Engineer: The target is a DUF2190 domain-containing protein from Sphingomonadales.

Target sequence: MQKKPILTLSVAAAEALTKNRFVSHDGSQTGAGEKAFGVAPYDVAAGEAAPLDVIGTTLLELGGTVTVGMGLKADASGRAVDHGGAGSLNARALQAGAIGDVVEAILIP

Starting binder sequence: SKEIIPSLLVRVYGLINYIVLLRKEDGNYYLIPQMKGEEPRVIKITEQQMREALRQLEEKEKEQEEEENQ

Structure prediction before any mutation:
Amino acid sequence: MQKKPILTLSVAAAEALTKNRFVSHDGSQTGAGEKAFGVAPYDVAAGEAAPLDVIGTTLLELGGTVTVGMGLKADASGRAVDHGGAGSLNARALQAGAIGDVVEAILIP
Amino acid sequence: SKEIIPSLLVRVYGLINYIVLLRKEDGNYYLIPQMKGEEPRVIKITEQQMREALRQLEEKEKEQEEEENQ
């Protein structure tokens, strides 16, 4: 599985961050329907510097069924789910998958 | 600060059309992605994040210039 991040920017992790999930501007794991700043490429402990994929494509863990081209928002755990026209649009899927899969998506910061 | 246009990102996928602008105004730093079909966003970033962004984009520009000159 490949990704093409263009800009990776560091934040201080406000809490433990999980690999391939959305991270908010303040360094927290993005909550349901909230706007993400980027995506953590690996698990990061609270208080440590986290590099986030911000511009380009990244890998996202799915919290539900996703089709190619689908707009994505965060679920309560920061996983990517169908935007469904409500909440913050954080990414667009480049691959399809089911809950627990990791897919490439283009970031919409 | 310097305005940067990431044309490399556009060519890699052919379908991804967006420009990333970096602005400095009154001691504040901003990242402004302009994606086709999406509303522009102005994202305040830290000075450290600005330095990280400028370094990464300059490195990508140098790599592209070297490939084109060969």

Analyst: All structures and changes in binding discussed here are computed predictions, with no measurement to confirm them.

Engineer: The first trial is p.Leu31Trp/p.Gln56Ile. In the binder's third strand, Leu31 grazes target Leu7, Leu9 and Val54. In its helix, Gln56 rests against target Leu7 and Thr8, hydrogen-bonding to the Thr8 backbone. What happens?

Analyst: Computed binding goes down sharply, so the starting binder remains the parent sequence. The variant cannot be placed reliably on the target. Tryptophan may be too bulky, and isoleucine's side chain cannot hydrogen-bond, but their effects cannot be separated.

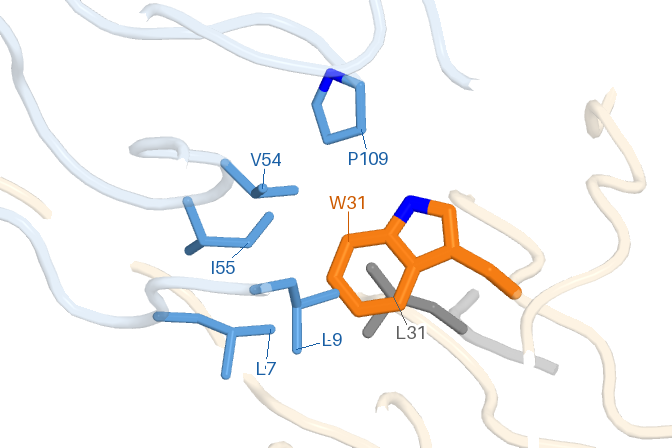
Binder edit p.Leu31Trp, with the old side chain gray, the new one orange and target residues, including Leu7, Leu9 and Val54, blue. These views use one predicted model apiece and draw its polar contacts as dashes; the text follows the consensus of the predictions, so the two can differ.

Engineer: What about p.Tyr13Lys? This binder loop tyrosine touches target Lys4 and hydrogen-bonds to target Glu104.

Analyst: Predicted binding is essentially unchanged, and the edit is not kept. Lysine finds no lasting partner, which suggests that the tyrosine's contacts add little here.

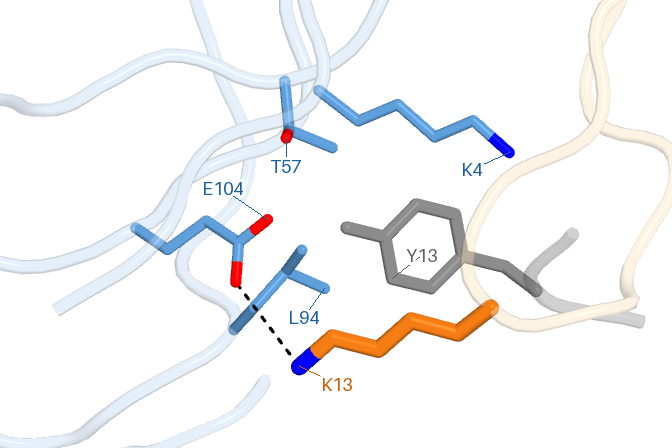
Binder edit p.Tyr13Lys with target Lys4, Thr57, Leu94 and Glu104.

Engineer: Next is p.Val20Ile/p.Pro33Met. Binder Val20, in the second strand, meets target Ile55, while binder Pro33, in the third, meets target Pro109.

Analyst: The pair ranks higher and becomes the parent sequence. Binder Ile20 stays against target Ile55, and binder Met33 reaches both Ile55 and Pro109 of the target. Nearby contacts shift, with binder Val12 gaining target Ile6 and binder Tyr18 losing target Ile106. The larger nonpolar side chains probably fill space better, though neither edit can take the credit alone.

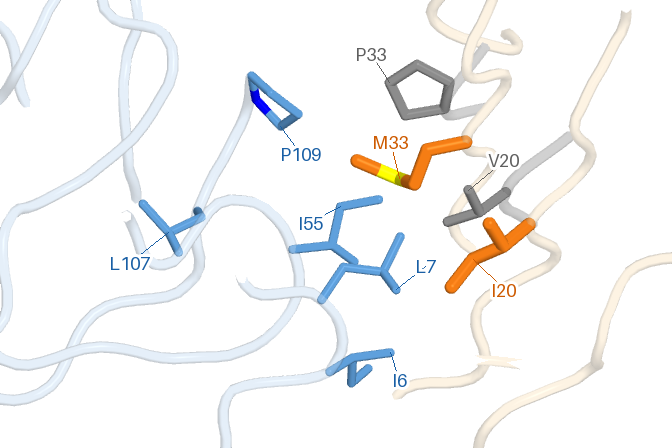
Binder edits p.Val20Ile/p.Pro33Met with target Leu7, Ile55 and Pro109.

Engineer: How does p.Glu52Asp/p.Gln56Met fare in the helix? Binder Glu52 hydrogen-bonds to the backbone and side chain of target Ser10. Binder Gln56 touches target Leu7 and bonds to the target's Thr8 backbone.

Analyst: It is strongly disfavored by the calculation and dropped. The aspartate only brushes target Leu9, while the methionine lies against target Leu7 and Thr8. Both positions lose their hydrogen bonds, so reach and polar ends probably matter along this target strand.

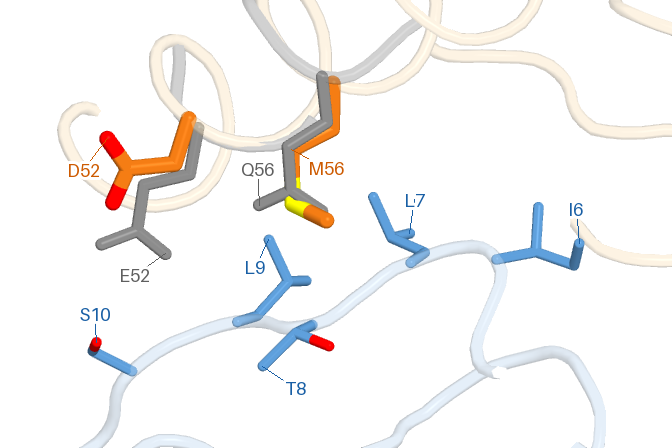
Binder edits p.Glu52Asp/p.Gln56Met with the target strand from Ile6 to Ser10.

Engineer: And p.Lys2Glu/p.Lys36Glu? These binder lysines, in the first strand and a loop, have no regular contact with the target.

Analyst: The charge reversals are predicted to be harmless, but are not carried forward. Neither glutamate engages the target, which may explain the tolerance. Binder Tyr18 gains contacts while other binder residues lose some.

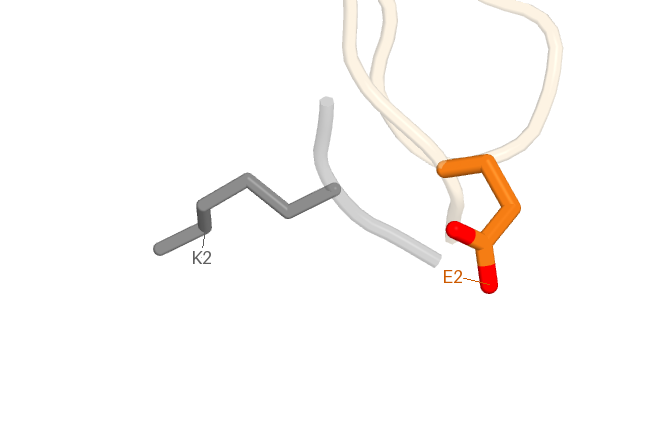
Binder edit p.Lys2Glu, with the old binder overlaid on the new pose and no target residue near enough to draw.

Engineer: Binder Ile45, in a loop, leans on target Phe37. What does p.Ile45Val do?

Analyst: It ranks about level, so the parent sequence stays. Valine still reaches target Phe37, and the extra methyl group of isoleucine seems dispensable.

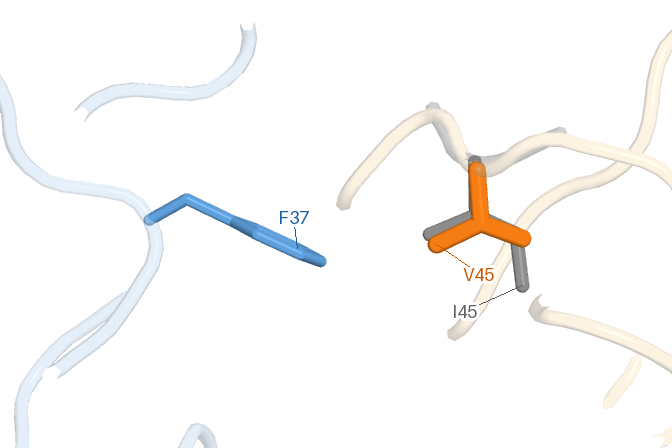
Binder edit p.Ile45Val with target Phe37.

Engineer: Consider p.Glu52Gln/p.Leu57Thr in the helix. Binder Glu52 bonds to target Ser10, and binder Leu57 sits against target Leu7.

Analyst: Predicted binding is reduced, and the pair is set aside. Glutamine preserves the bonds to target Ser10 and touches target Leu9, but threonine hardly reaches target Leu7. Lost hydrophobic contact is a plausible cause, although removing the glutamate's charge could also contribute.

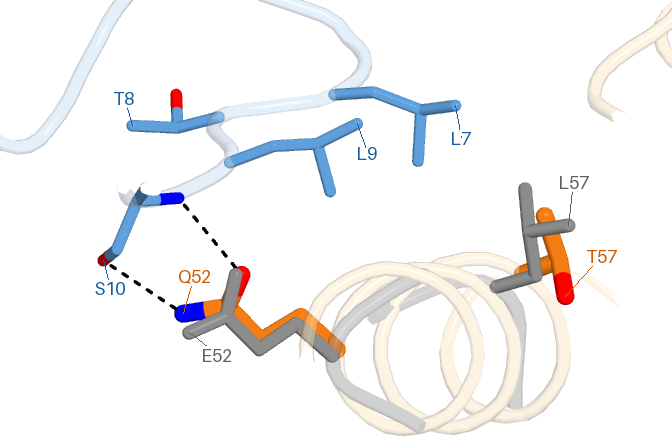
Binder edits p.Glu52Gln/p.Leu57Thr with target Leu7, Thr8, Leu9 and Ser10.

Engineer: What of p.Val12Ala/p.Glu52Leu? Binder Val12, in the first strand, contacts target Ile6, and binder Glu52 has its bonds to target Ser10.

Analyst: This variant ranks lower and is not kept. Alanine loses target Ile6, while leucine trades the hydrogen bonds for contact with target Leu9. Either loss could account for the decline.

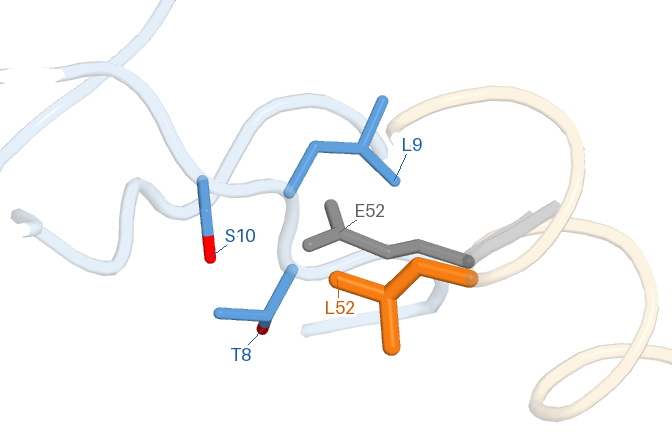
Binder edit p.Glu52Leu with target Thr8, Leu9 and Ser10.

Engineer: In the parent sequence, binder Tyr13 lies against target Thr57 and Glu104, hydrogen-bonding to the latter. How does p.Tyr13Arg compare?

Analyst: Computed binding holds about steady, and tyrosine stays. Arginine forms a salt bridge with target Glu104, apparently an even exchange, perhaps because pairing charges means stripping away some of their water.

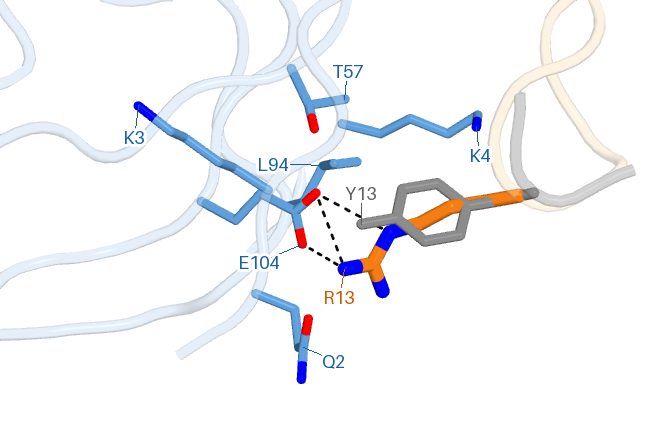
Binder edit p.Tyr13Arg with target residues including Lys4, Thr57 and Glu104.

Engineer: Binder Ile16, in the second strand, touches target Ile106. What follows from p.Ile16Tyr?

Analyst: Predicted binding is improved, and the edit joins the parent sequence. Tyrosine spans target Leu94 and Ile106, so its ring probably covers this hydrophobic patch more fully. Binder Val12 and Tyr18 also pick up target Ile106, and Tyr18 gains a hydrogen bond to the target's Gly56 backbone, though some contacts elsewhere fall away.

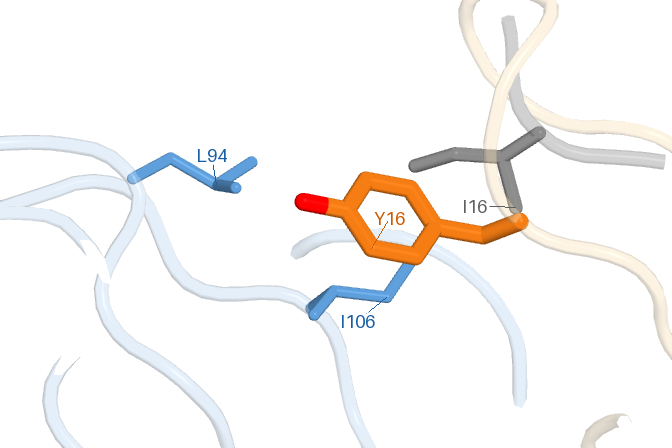
Binder edit p.Ile16Tyr with target Leu94 and Ile106.

Engineer: Then p.Val42Thr, at a position in the binder's fourth strand that has no consistent target partner?

Analyst: It is predicted to be harmful, so valine stays. Threonine has no partner either, and direct contacts do not explain the result. A polar group might unsettle the binder's sheet, since binder Tyr16 loses target Leu94 and binder Val12 and Tyr18 lose target Ile106.

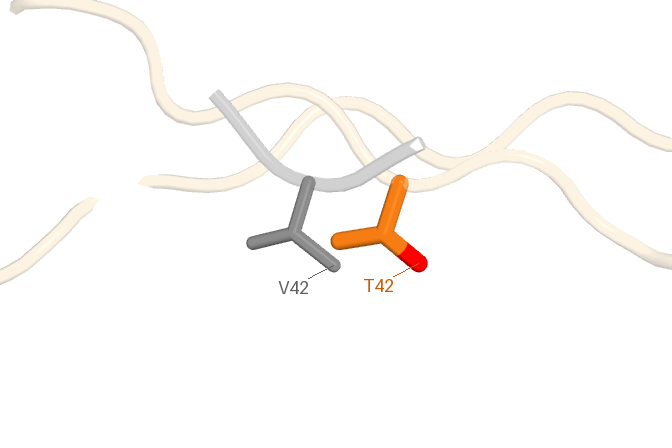
Binder edit p.Val42Thr, with no target residue close enough to show.

Engineer: The next trial is p.Leu31Arg/p.Gln49Glu. Binder Leu31 touches target Leu7, and binder Gln49, in the helix, hydrogen-bonds to the target's Ser10 backbone.

Analyst: It ranks far lower and is discarded, with no dependable bound arrangement to inspect. Arginine would put a charge among nonpolar side chains, and glutamate lacks glutamine's hydrogen-bond donor. Either could be responsible.

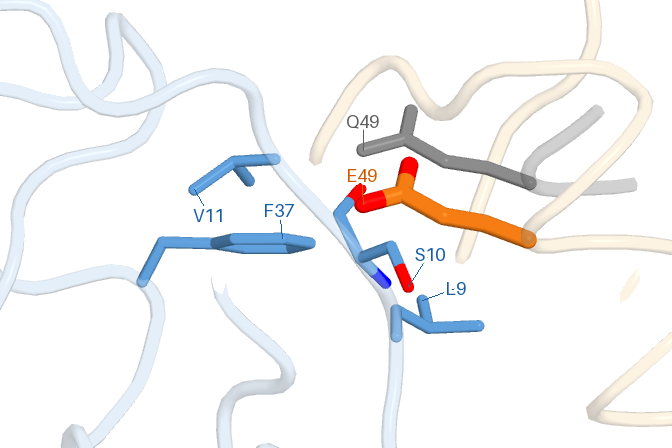
Binder edit p.Gln49Glu, with the variant overlaid on the earlier pose beside target Leu9, Ser10, Val11 and Phe37.

Engineer: What about p.Gln49Asn alone, shortening the binder side chain that bonds to the target's Ser10 backbone?

Analyst: The calculation has no clear preference, and glutamine remains. Asparagine keeps the bond, and both it and binder Glu52 now touch target Leu9. The shorter amide appears to do the same job.

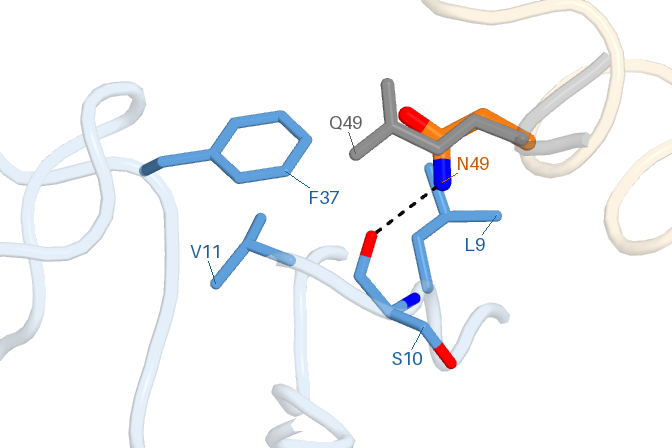
Binder edit p.Gln49Asn with target Leu9, Ser10, Val11 and Phe37.

Engineer: Now p.Tyr13Asp/p.Ile20Val. Binder Tyr13 currently contacts target Lys4, Thr57, Leu94 and Glu104, with a hydrogen bond to Glu104. Binder Ile20 rests on target Ile55.

Analyst: Computed binding goes down, and neither edit is kept. Aspartate makes a salt bridge with target Lys4, while valine only skims target Leu7 and Ile55. Binder Tyr18 also loses its bond to the target's Leu107 backbone. Since binder position 13 tolerates lysine and arginine, the likelier causes are a negative charge near target Glu104 or looser packing by valine.

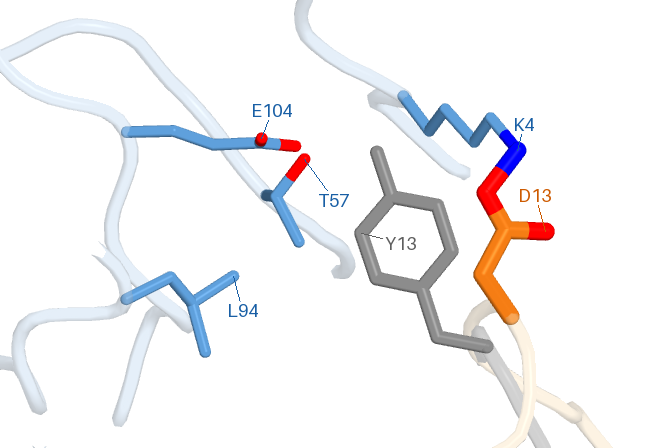
Binder edit p.Tyr13Asp with target Lys4, Thr57, Leu94 and Glu104.

Engineer: Binder Tyr16 covers target Leu94 and Ile106. How does p.Tyr16Trp do?

Analyst: Predicted binding is about unchanged, so the parent sequence keeps tyrosine. Tryptophan covers the same residues, suggesting that the patch suits a broad aromatic surface and does not need the hydroxyl.

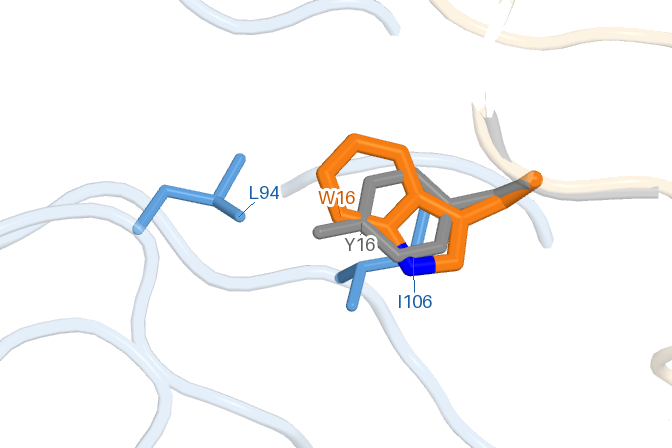
Binder edit p.Tyr16Trp with target Leu94 and Ile106.

Engineer: And p.Tyr13Leu/p.Tyr18Thr? Binder Tyr13 has the same contacts around target Glu104. Binder Tyr18, in the second strand, sits among target Ile55, Gly56, Ile106 and Pro109, hydrogen-bonding to the target backbone at Gly56 and Leu107.

Analyst: Predicted binding is greatly reduced, and the pair is dropped. Neither new side chain keeps hold of the target, and binder Tyr16 loses target Leu94. Removing binder Tyr18 is the likelier cause, because threonine is too short to replace its ring and distant hydroxyl, but no trial isolates that edit.

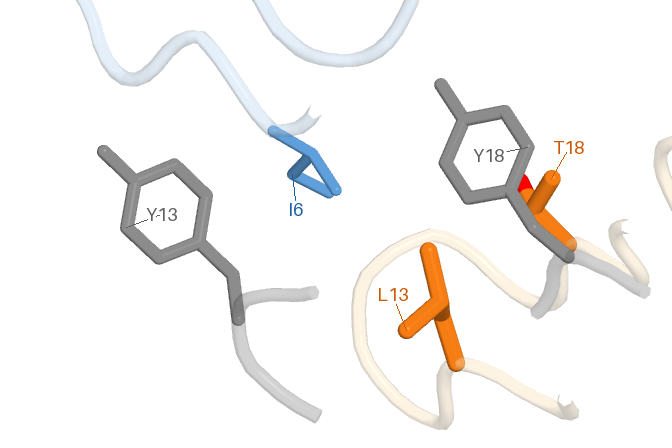
Binder edits p.Tyr13Leu/p.Tyr18Thr with target Ile6, the old binder overlaid on the new pose.

Engineer: How about p.Ile20Leu/p.Arg41Lys? Binder Ile20 meets target Ile55. Binder Arg41, in the fourth strand, touches target Pro109 and the similarly charged target Lys35, and hydrogen-bonds to the target's Ala36 backbone.

Analyst: The calculation strongly disfavors it, so the parent sequence stands. Leucine contacts target Leu7 and Ile55, while lysine retains only target Pro109. Binder Tyr18 also loses its bond to target Gly56. Lysine may lack arginine's hydrogen-bonding reach, or leucine's different branching may displace that neighboring tyrosine.

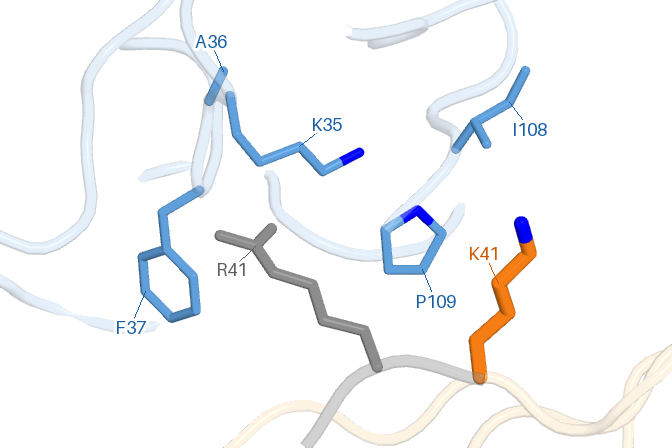
Binder edit p.Arg41Lys with target residues including Lys35, Ala36 and Pro109.

Engineer: What happens with p.Pro6Met/p.Ile43Val? Binder Pro6, in the first strand, has no persistent target contact. Binder Ile43, in the fourth, lies against target His25 and Phe37.

Analyst: Computed binding goes up substantially, and both edits are kept. Methionine does not engage the target, and valine has the same partners as isoleucine. Binder Leu31 gains target Phe37, while binder Met33 loses target Val54. These small shifts do not explain so large a gain. Replacing proline may steady the strand, or valine may allow a closer fit, but neither is tested alone.

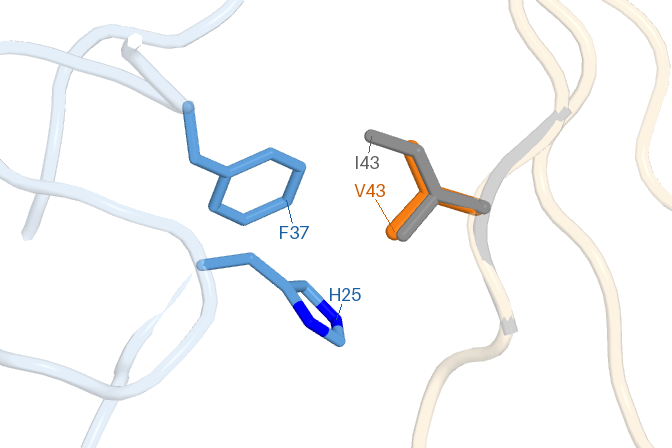
Binder edit p.Ile43Val with target His25 and Phe37.

Engineer: Which design is best overall?

Analyst: The one carrying p.Pro6Met/p.Ile16Tyr/p.Val20Ile/p.Pro33Met/p.Ile43Val. It ranks far higher than the start, and its interface is predicted with confidence.

Final binder sequence: SKEIIMSLLVRVYGLYNYIILLRKEDGNYYLIMQMKGEEPRVVKITEQQMREALRQLEEKEKEQEEEENQ

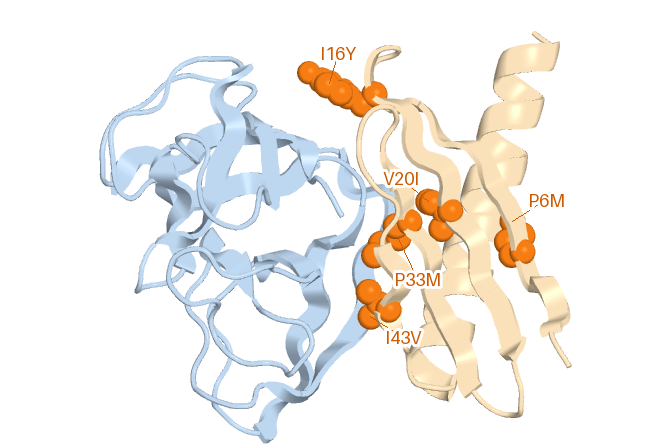
The final complex, with the target pale blue, the binder pale orange and side chains that differ from the start as orange spheres.

Engineer: So what does this target want from a binder?

Analyst: The predictions favor a hydrophobic sheet face supported by hydrogen bonds to the target backbone. That means an aromatic residue at binder position 16 over target Leu94 and Ile106, binder Ile20 and Met33 around target Ile55, and binder Leu31 against target Leu7 and Phe37. Binder Val43, beside target His25 and Phe37, is favored together with binder Met6.

For hydrogen bonds, they favor keeping binder Tyr18 for target Gly56 and Leu107, and binder Arg41 for target Ala36. Along target Thr8 and Ser10, the binder helix does best in the calculation with an amide at position 49, plus Glu52 and Gln56. Binder position 13 accepts tyrosine or a positive side chain, 45 accepts valine, and 2 and 36 accept glutamate.

In the binder, the predictions argue against threonine at 42, even without direct target contact. Less certainly, since the edits come in pairs, they also disfavor bulk or charge at 31, smaller side chains at 12, 18 or 57, aspartate at 13, valine or leucine at 20, lysine at 41, and giving up the helix's hydrogen bonds to the target.